# Refining a nanobody against the toxin RelE

The target was RelE, an addiction module toxin from an unclassified Bacteroides, possibly represented here by one domain.

Target sequence: MIRRIIFHKHHFLEFYQNLDSEVQEKIEYVFYIIRNSEIIPSKFFKSLEGAEGLYEIRIQFSNNIFRIFCFFDEDHIVILLHGLQKKSQKLLKKEIIKAAYLRQEYYREKGIKKS

Its site combined a strand (R4 to F7) with helical surfaces running from H10 to R35, where aromatic side chains lay among polar and acidic ones. The binder was a 119-residue nanobody, numbered sequentially rather than by an antibody scheme.

Starting binder: EVQLVESGGGLVQPGGSLRLSCAASGFTFSNYLMSWVRQAPGKGLEWVSYILPRGVLTNYADSVKGRFTISRDNSKNTLYLQMNSLRAEDTASYYCARGVLDNNGRLVWGQGTLVTVSS

Modelled complex:
């Protein structure tokens, strides 16, 4: 294992737990690749334009693309939330803003976790 | 129908260990994210850990990281929580749950098993 994946709260998991088993299996496969591969194939992992330090994990299943917003903290990838597939740029910007807010929340909580 | 039955709780000294088990029935266990939650006396529910359906990922509350280990055996429909280096603040009823702790009707949980850590 080269990288750890952690989830910030339950935002992504609430979405994930309601997906069909086949979609869940594909997501778990991509997570396995991210944890264990020296180089993550760019088809699964891309930086987000206009949002420094934010990334998306991309999972294609049939005609759908599932997006998972995340970022690096040390040797961890922190999963923030899912994104909707095939959207207007307006909705994509809204999701990115929410992801950035959740990253800020993560760091605020990390700074007080000893208390 | 859908049933989750926890076992393995008891009285233990600080620094001790316990292993909790949760027997699942009435559903296809291997298809579900499973979690442990706990409730200390007089307090609300607190998330402890979860594990994805095929066990690829696990995650833990900061208060238990490095001390507790969640695992599952999908061939036996059983969820486990290995608890090491137990502390007084770990005293609680521990519940096996299907899904993550949230606000909808998709969370199914058992009767719980009591863990008491006392010197």
């Amino acid at each position: 294992m080269i990288r750890r994946i952690i989830f910030h709260k339950h935002h992504f998991l609430e979405f994930y737990q309601n997906l069909d088993s086949e979609v869940q299996e594909k997501i778990e496969y991509v997570f396995y690749i991210i944890r264990n591969s020296e180089i993550i194939p760019s088809k699964f992992f891309k930086s987000l334009e206009g949002a420094e330090g934010l990334y998306e994990i991309r999972i294609q299943f049939s005609n759908n693309i599932f997006r998972i917003f995340c970022f690096f903290d040390e040797d961890h990838i922190v999963i923030l939330l899912h994104g909707l597939q095939k959207k207007s740029q307006k909705l994509l910007k809204k999701e990115i803003i929410k992801a950035a807010y959740l990253r800020q929340e993560y760091y605020r909580e990390k700074g007080i976790k000893k208390s | 129908e859908v049933q989750l039955v926890e076992s393995g709780g008891g009285l233990v000294q600080p620094g001790g260990s316990l292993r909790l088990s949760c027997a699942a029935s009435g559903f296809t266990f291997s298809n579900y994210l499973m979690s442990w939650v706990r409730q200390a006396p007089g307090k609300g529910l607190e998330w402890v850990s979860y594990i994805l359906p095929r066990g690829v990922l696990t995650n833990y509350a900061d208060s238990v990281k490095g001390r507790f280990t969640i695992s599952r055996d999908n061939s036996k429909n059983t969820l486990y929580l290995q608890m090491n280096s137990l502390r007084a603040e770990d005293t609680a009823s521990y519940y096996c749950a299907r899904g993550v702790l949230d606000n909808n009707g998709r969370l199914v949980w058992g009767q719980g098993t009591l863990v008491t850590v006392s010197s």

Every structure and effect on binding below is a model's presumably reasonable guess, not a measurement. Each round made substitutions in the reference, the best binder so far, and was compared with it.

## Round 1: V56M

In CDR2, V56 lay against the target's Y32 and made a backbone hydrogen bond to its R35. Methionine came out behind in the prediction. No reliable pose emerged, leaving the cause unclear, and valine stayed.

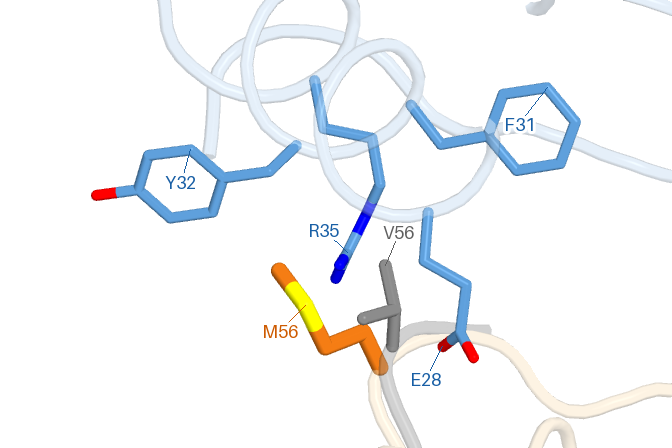
V56M near target E28, F31, Y32 and R35, with the old side chain gray, the new one orange and target residues blue. Only one of the repeated predictions is pictured each time, with dashes for its possible hydrogen bonds; a bond that most other predictions lack is treated as absent in the text.

## Round 2: L52K and R54L

Also in CDR2, L52 touched the target's F7, Y16, E28 and F31, while R54 formed a salt bridge with that glutamate. The pair was predicted to weaken binding greatly, and the model could not place the binder with confidence. Burying lysine among aromatic rings may have been costly, though either substitution could have been responsible.

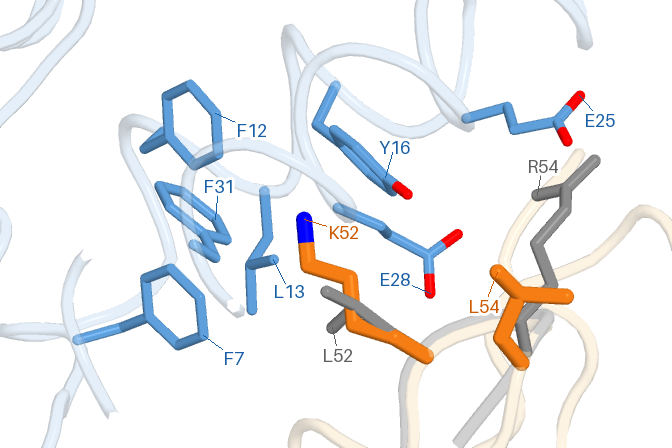
L52K and R54L laid onto the earlier pose, near target F7, Y16, E28 and F31.

## Round 3: P53A and R54S

P53 rested on the target's Y16, and R54 on its E25 and E28. The variant was predicted to be tolerated, without a gain, so the reference stood. A53 made a backbone hydrogen bond to target Y16, S54 replaced the salt bridge with a hydrogen bond, and V56 lost touch with target Y32. Gains and losses may have cancelled.

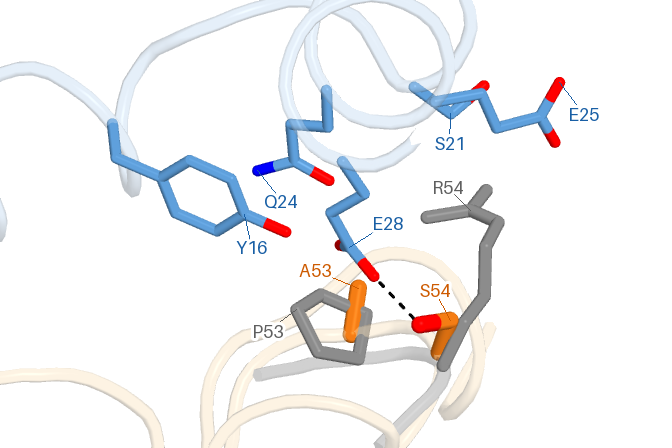
P53A and R54S beside target Y16, E25 and E28.

## Round 4: P53A

Here only the proline against target Y16 was replaced. This was predicted to strengthen binding and became the reference. The backbone of A53 hydrogen-bonded to target Y16 and E28, and those of G55 and V56 also reached that glutamate. Removing proline frees a backbone NH and relaxes the chain, which probably helped the loop gather around the acid. By comparison, R54S seemed to have erased this benefit in round 3.

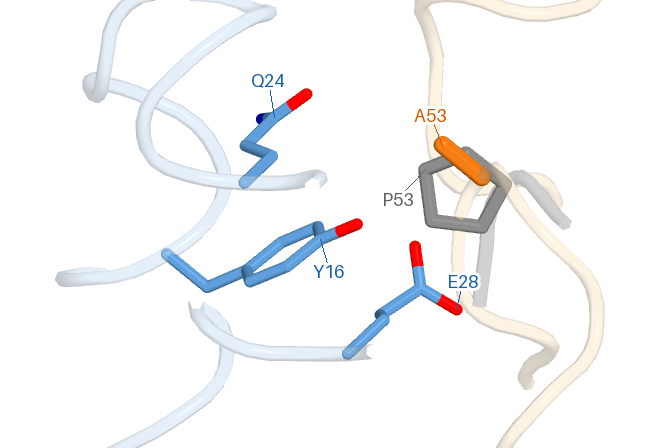
P53A with target Y16, Q24 and E28.

## Round 5: L33F and L52E

L33, in CDR1, contacted the target's L13 and Y16, and L52 sat in the neighboring aromatic patch. This variant fell far behind in the prediction and had no trustworthy pose. A glutamate near target E28 could have been repelled, and phenylalanine could have been too bulky.

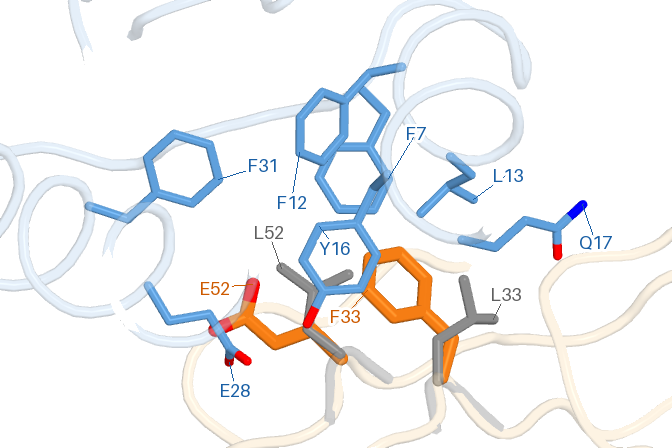
L33F and L52E laid onto the earlier pose, near target L13, Y16 and E28.

## Round 6: G55S and L57Y

G55 bonded through its backbone to target E28, while L57 nestled against the target's I5, F7 and F31. Together the substitutions were predicted to be very damaging. The binder's position became uncertain. Serine might have strained the turn, or tyrosine crowded the hydrophobic patch.

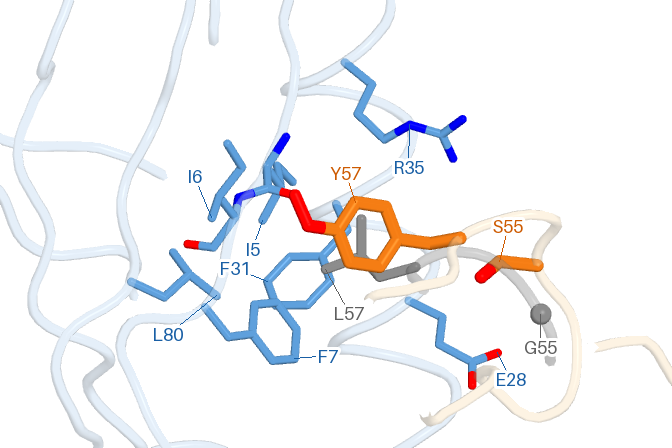
G55S and L57Y near target I5, F7, E28 and F31.

## Round 7: N31H and R54F

N31, in CDR1, and R54 both hydrogen-bonded to target S21, and the arginine now formed its salt bridge with target E25. The pair came out ahead in the prediction and was carried forward. H31 lay against target S21, while F54 covered the target's Q24, E25 and E28 and kept the backbone bond to the last. A broad ring may have suited the carbon portions of these polar side chains, although neither substitution was tested alone.

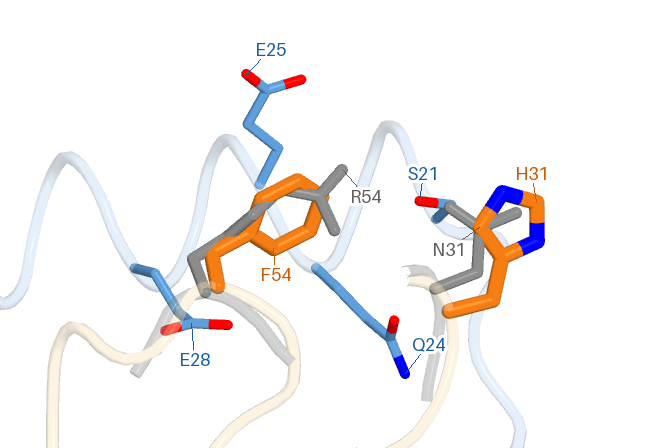
N31H and R54F facing target S21, Q24, E25 and E28.

## Round 8: L33P

In the new reference, L33 touched the target's Y16 and Q17. Proline was inferior by the score. It retained only the tyrosine contact, and gains elsewhere, including L52 against target F7, did not compensate. Its shorter reach or constrained backbone probably fitted less well.

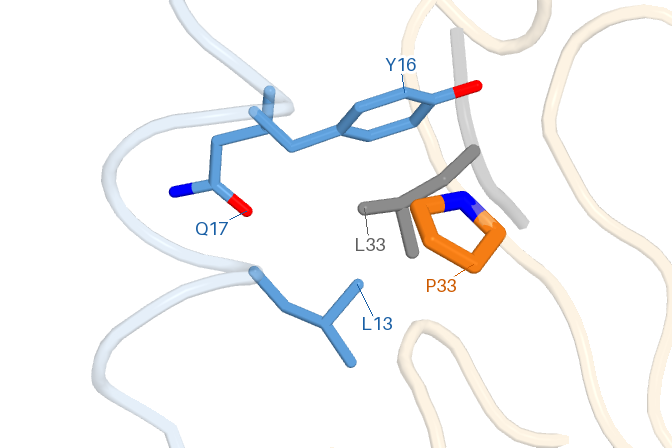
L33P beside target L13, Y16 and Q17.

## Round 9: L33Y and L52R

These two leucines both contacted target Y16, with L52 also reaching the target's E28 and F31. Binding was predicted to weaken sharply, and no dependable pose was found. All three charged replacements of L52 had now fared badly, suggesting a need for a nonpolar residue, but each had come with a second substitution.

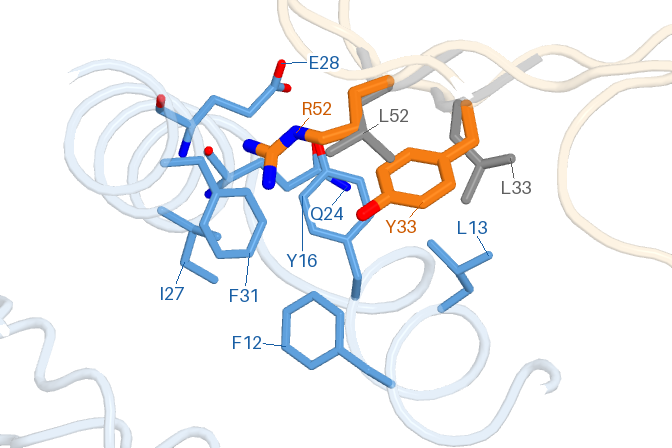
L33Y and L52R laid onto the earlier pose, near target Y16, E28 and F31.

## Round 10: F54R and L57G

F54 spanned the target's Q24, E25 and E28, and L57 met its I5, F7 and F31. The combination was far inferior by the score, with no settled placement. Arginine had supported a pose in earlier designs, so removing the leucine side chain was the likelier source of disruption.

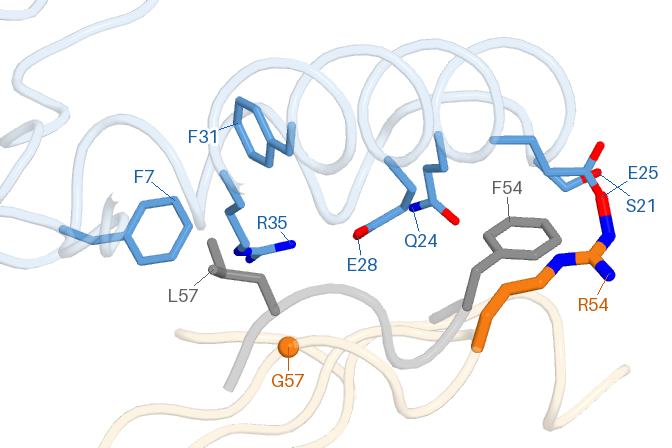
F54R and L57G near target F7, E25, E28 and F31.

## Round 11: H31Q and G99S

H31 leaned on target S21, while G99, in CDR3, only grazed target Q17. The variant came out behind in the prediction. Q31 and L33 gained backbone bonds to target Q17, but V100 lost its own, and L33 slipped off target Y16. S99 remained marginal. These trades did not clearly explain the decline.

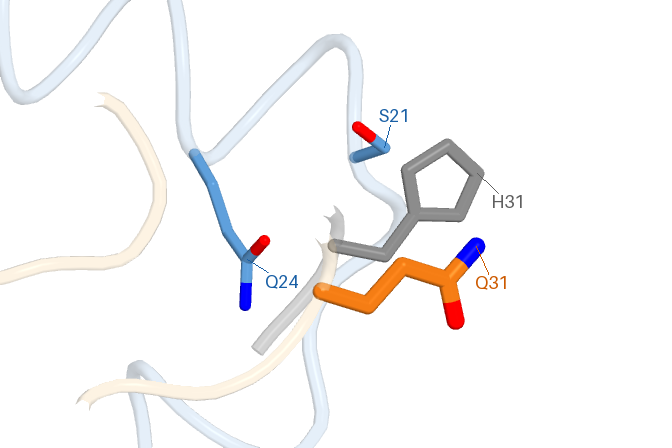
H31Q with target S21 and Q24.

## Round 12: F54R and V100L

F54 covered the helix around target E25, and V100 touched the target's H10 and L13, with a backbone bond to its Q17. The substitutions were predicted to weaken binding. R54 hydrogen-bonded to target S21 but lost the contact with Q24 and formed no salt bridge. L100 touched target Q17 without the backbone bond. Either loss could have mattered.

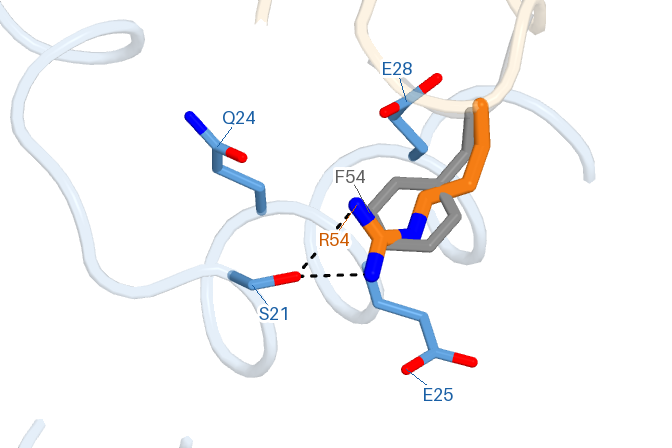
F54R beside target S21, Q24, E25 and E28.

## Round 13: H31F and N59R

H31 contacted target S21, and N59, in CDR2, merely brushed the target's I6 and F7. The pair was predicted to be highly damaging. F31 of the binder still met target S21, R59 lay on target F7, and binder D62 lost a salt bridge to target K113. The contacts offered little explanation for so large a drop.

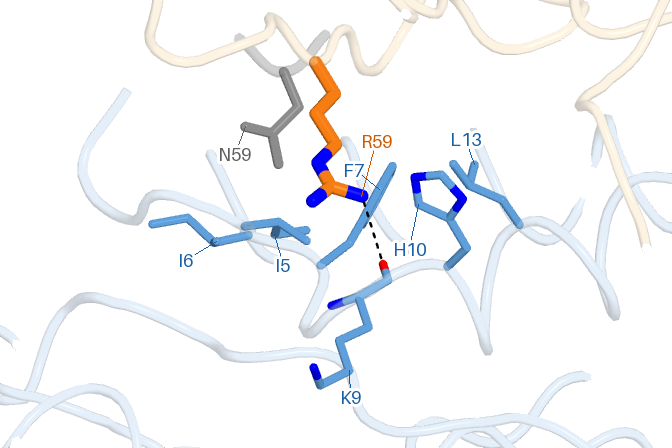
N59R near target I5, I6, F7 and H10.

## Round 14: V56M and N103W

V56 touched the target's E28 and Y32, with backbone bonds to its E28 and R35; N103, in CDR3, had no consistent partner. This variant was superior by the score and became the reference.

M56 kept those contacts and added target Y29. W103 lay across the target's H10, E14 and Q17, hydrogen-bonding to the glutamate. H31 gained bonds to target Q17 and S21, while the D62 salt bridge and the V100 backbone bond disappeared. Tryptophan's large ring and NH plausibly engaged an underused surface. Since V56M alone had fallen behind in round 1, either W103 outweighed its cost or methionine suited the altered loop better.

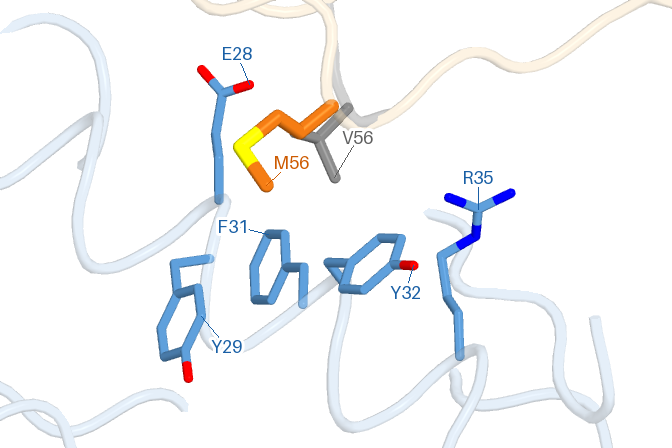
V56M with target E28, Y29, F31, Y32 and R35.

## Round 15: F54R and M56A

F54 contacted the target's S21, Q24, E25 and E28, and M56 reached its Y29 and Y32. The prediction put this variant far behind. A56 kept its backbone bonds but lost both tyrosines, R54 no longer touched target Q24, and H31 lost its bonds to target Q17. Reduced coverage of the helix was a likely cause.

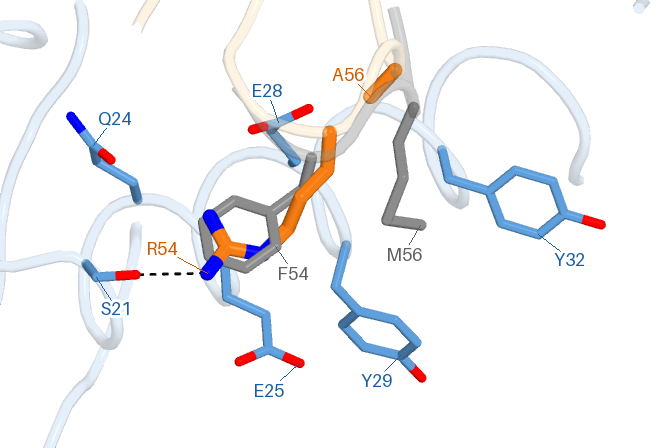
F54R and M56A near target Q24, E25, E28, Y29 and Y32.

## Round 16: N104I

N104, in CDR3, made only glancing contact with target H10. Isoleucine was predicted to be tolerated but no better, and was not kept. It found no steady partner, although binder R106 gained a salt bridge to target E14. The position probably lay too far out to matter much.

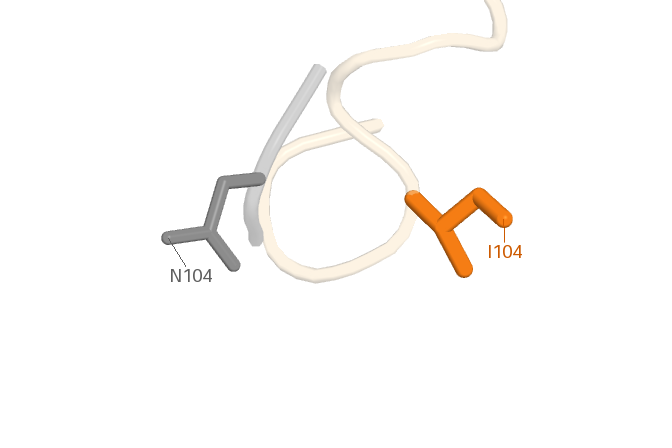
N104I, with the old binder laid onto the new pose and no target residue close enough to draw.

## Round 17: H31L and L57A

H31 hydrogen-bonded to the target's Q17, S21 and Q24, while L57 contacted its I5, F7, F31 and R35. The pair was predicted to weaken binding severely. L31 retained only a backbone bond to target Q17, A57 scarcely reached the target, and N59 lost its bond to the backbone of target I5. Both polar and hydrophobic losses probably contributed.

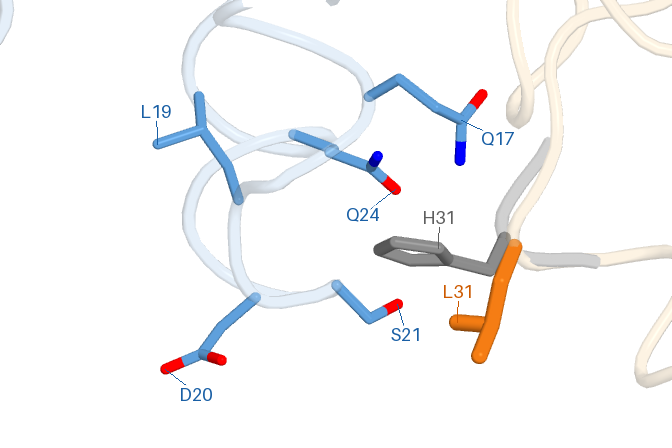
H31L beside target Q17, S21 and Q24.

## What the predictions favored

The best design was that of round 14, carrying N31H, P53A, R54F, V56M and N103W. It came out far ahead of the start in the prediction, with a confidently modelled interface.

Final binder: EVQLVESGGGLVQPGGSLRLSCAASGFTFSHYLMSWVRQAPGKGLEWVSYILAFGMLTNYADSVKGRFTISRDNSKNTLYLQMNSLRAEDTASYYCARGVLDWNGRLVWGQGTLVTVSS

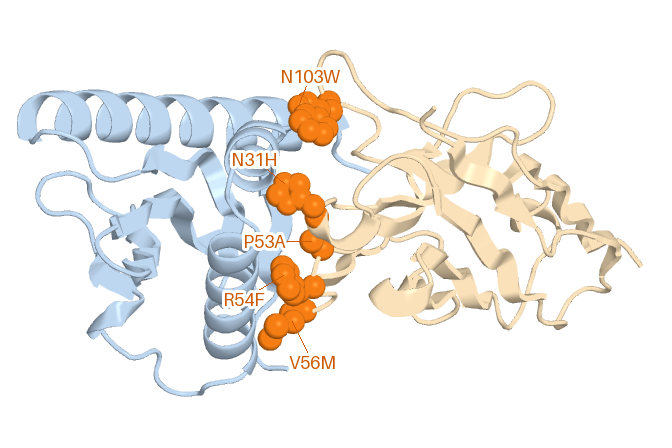
The final complex, with the target pale blue, the binder pale orange and side chains that differ from the start as orange spheres.

CDR2 carried much of the interface. The predictions favored a backbone able to surround target E28, with alanine rather than proline at binder position 53, the only gain traced to a single substitution. Around it, they favored nonpolar side chains: leucines at 52 and 57 for the target's Y16, F7 and F31, phenylalanine at 54 along the acidic helix, and, in the final context, methionine at 56 for the target's tyrosines. In the other loops, they favored a hydrogen-bonding histidine at 31, leucine at 33 and tryptophan at 103 beside target H10, E14 and Q17.

They disfavored proline at 33 and, in paired substitutions, charges at 52, aromatics at 33, much smaller or larger residues at 57, and nonpolar ones at 31. Every variant that restored arginine at 54 also fell behind, suggesting that this acidic surface rewarded close coverage more than opposite charge.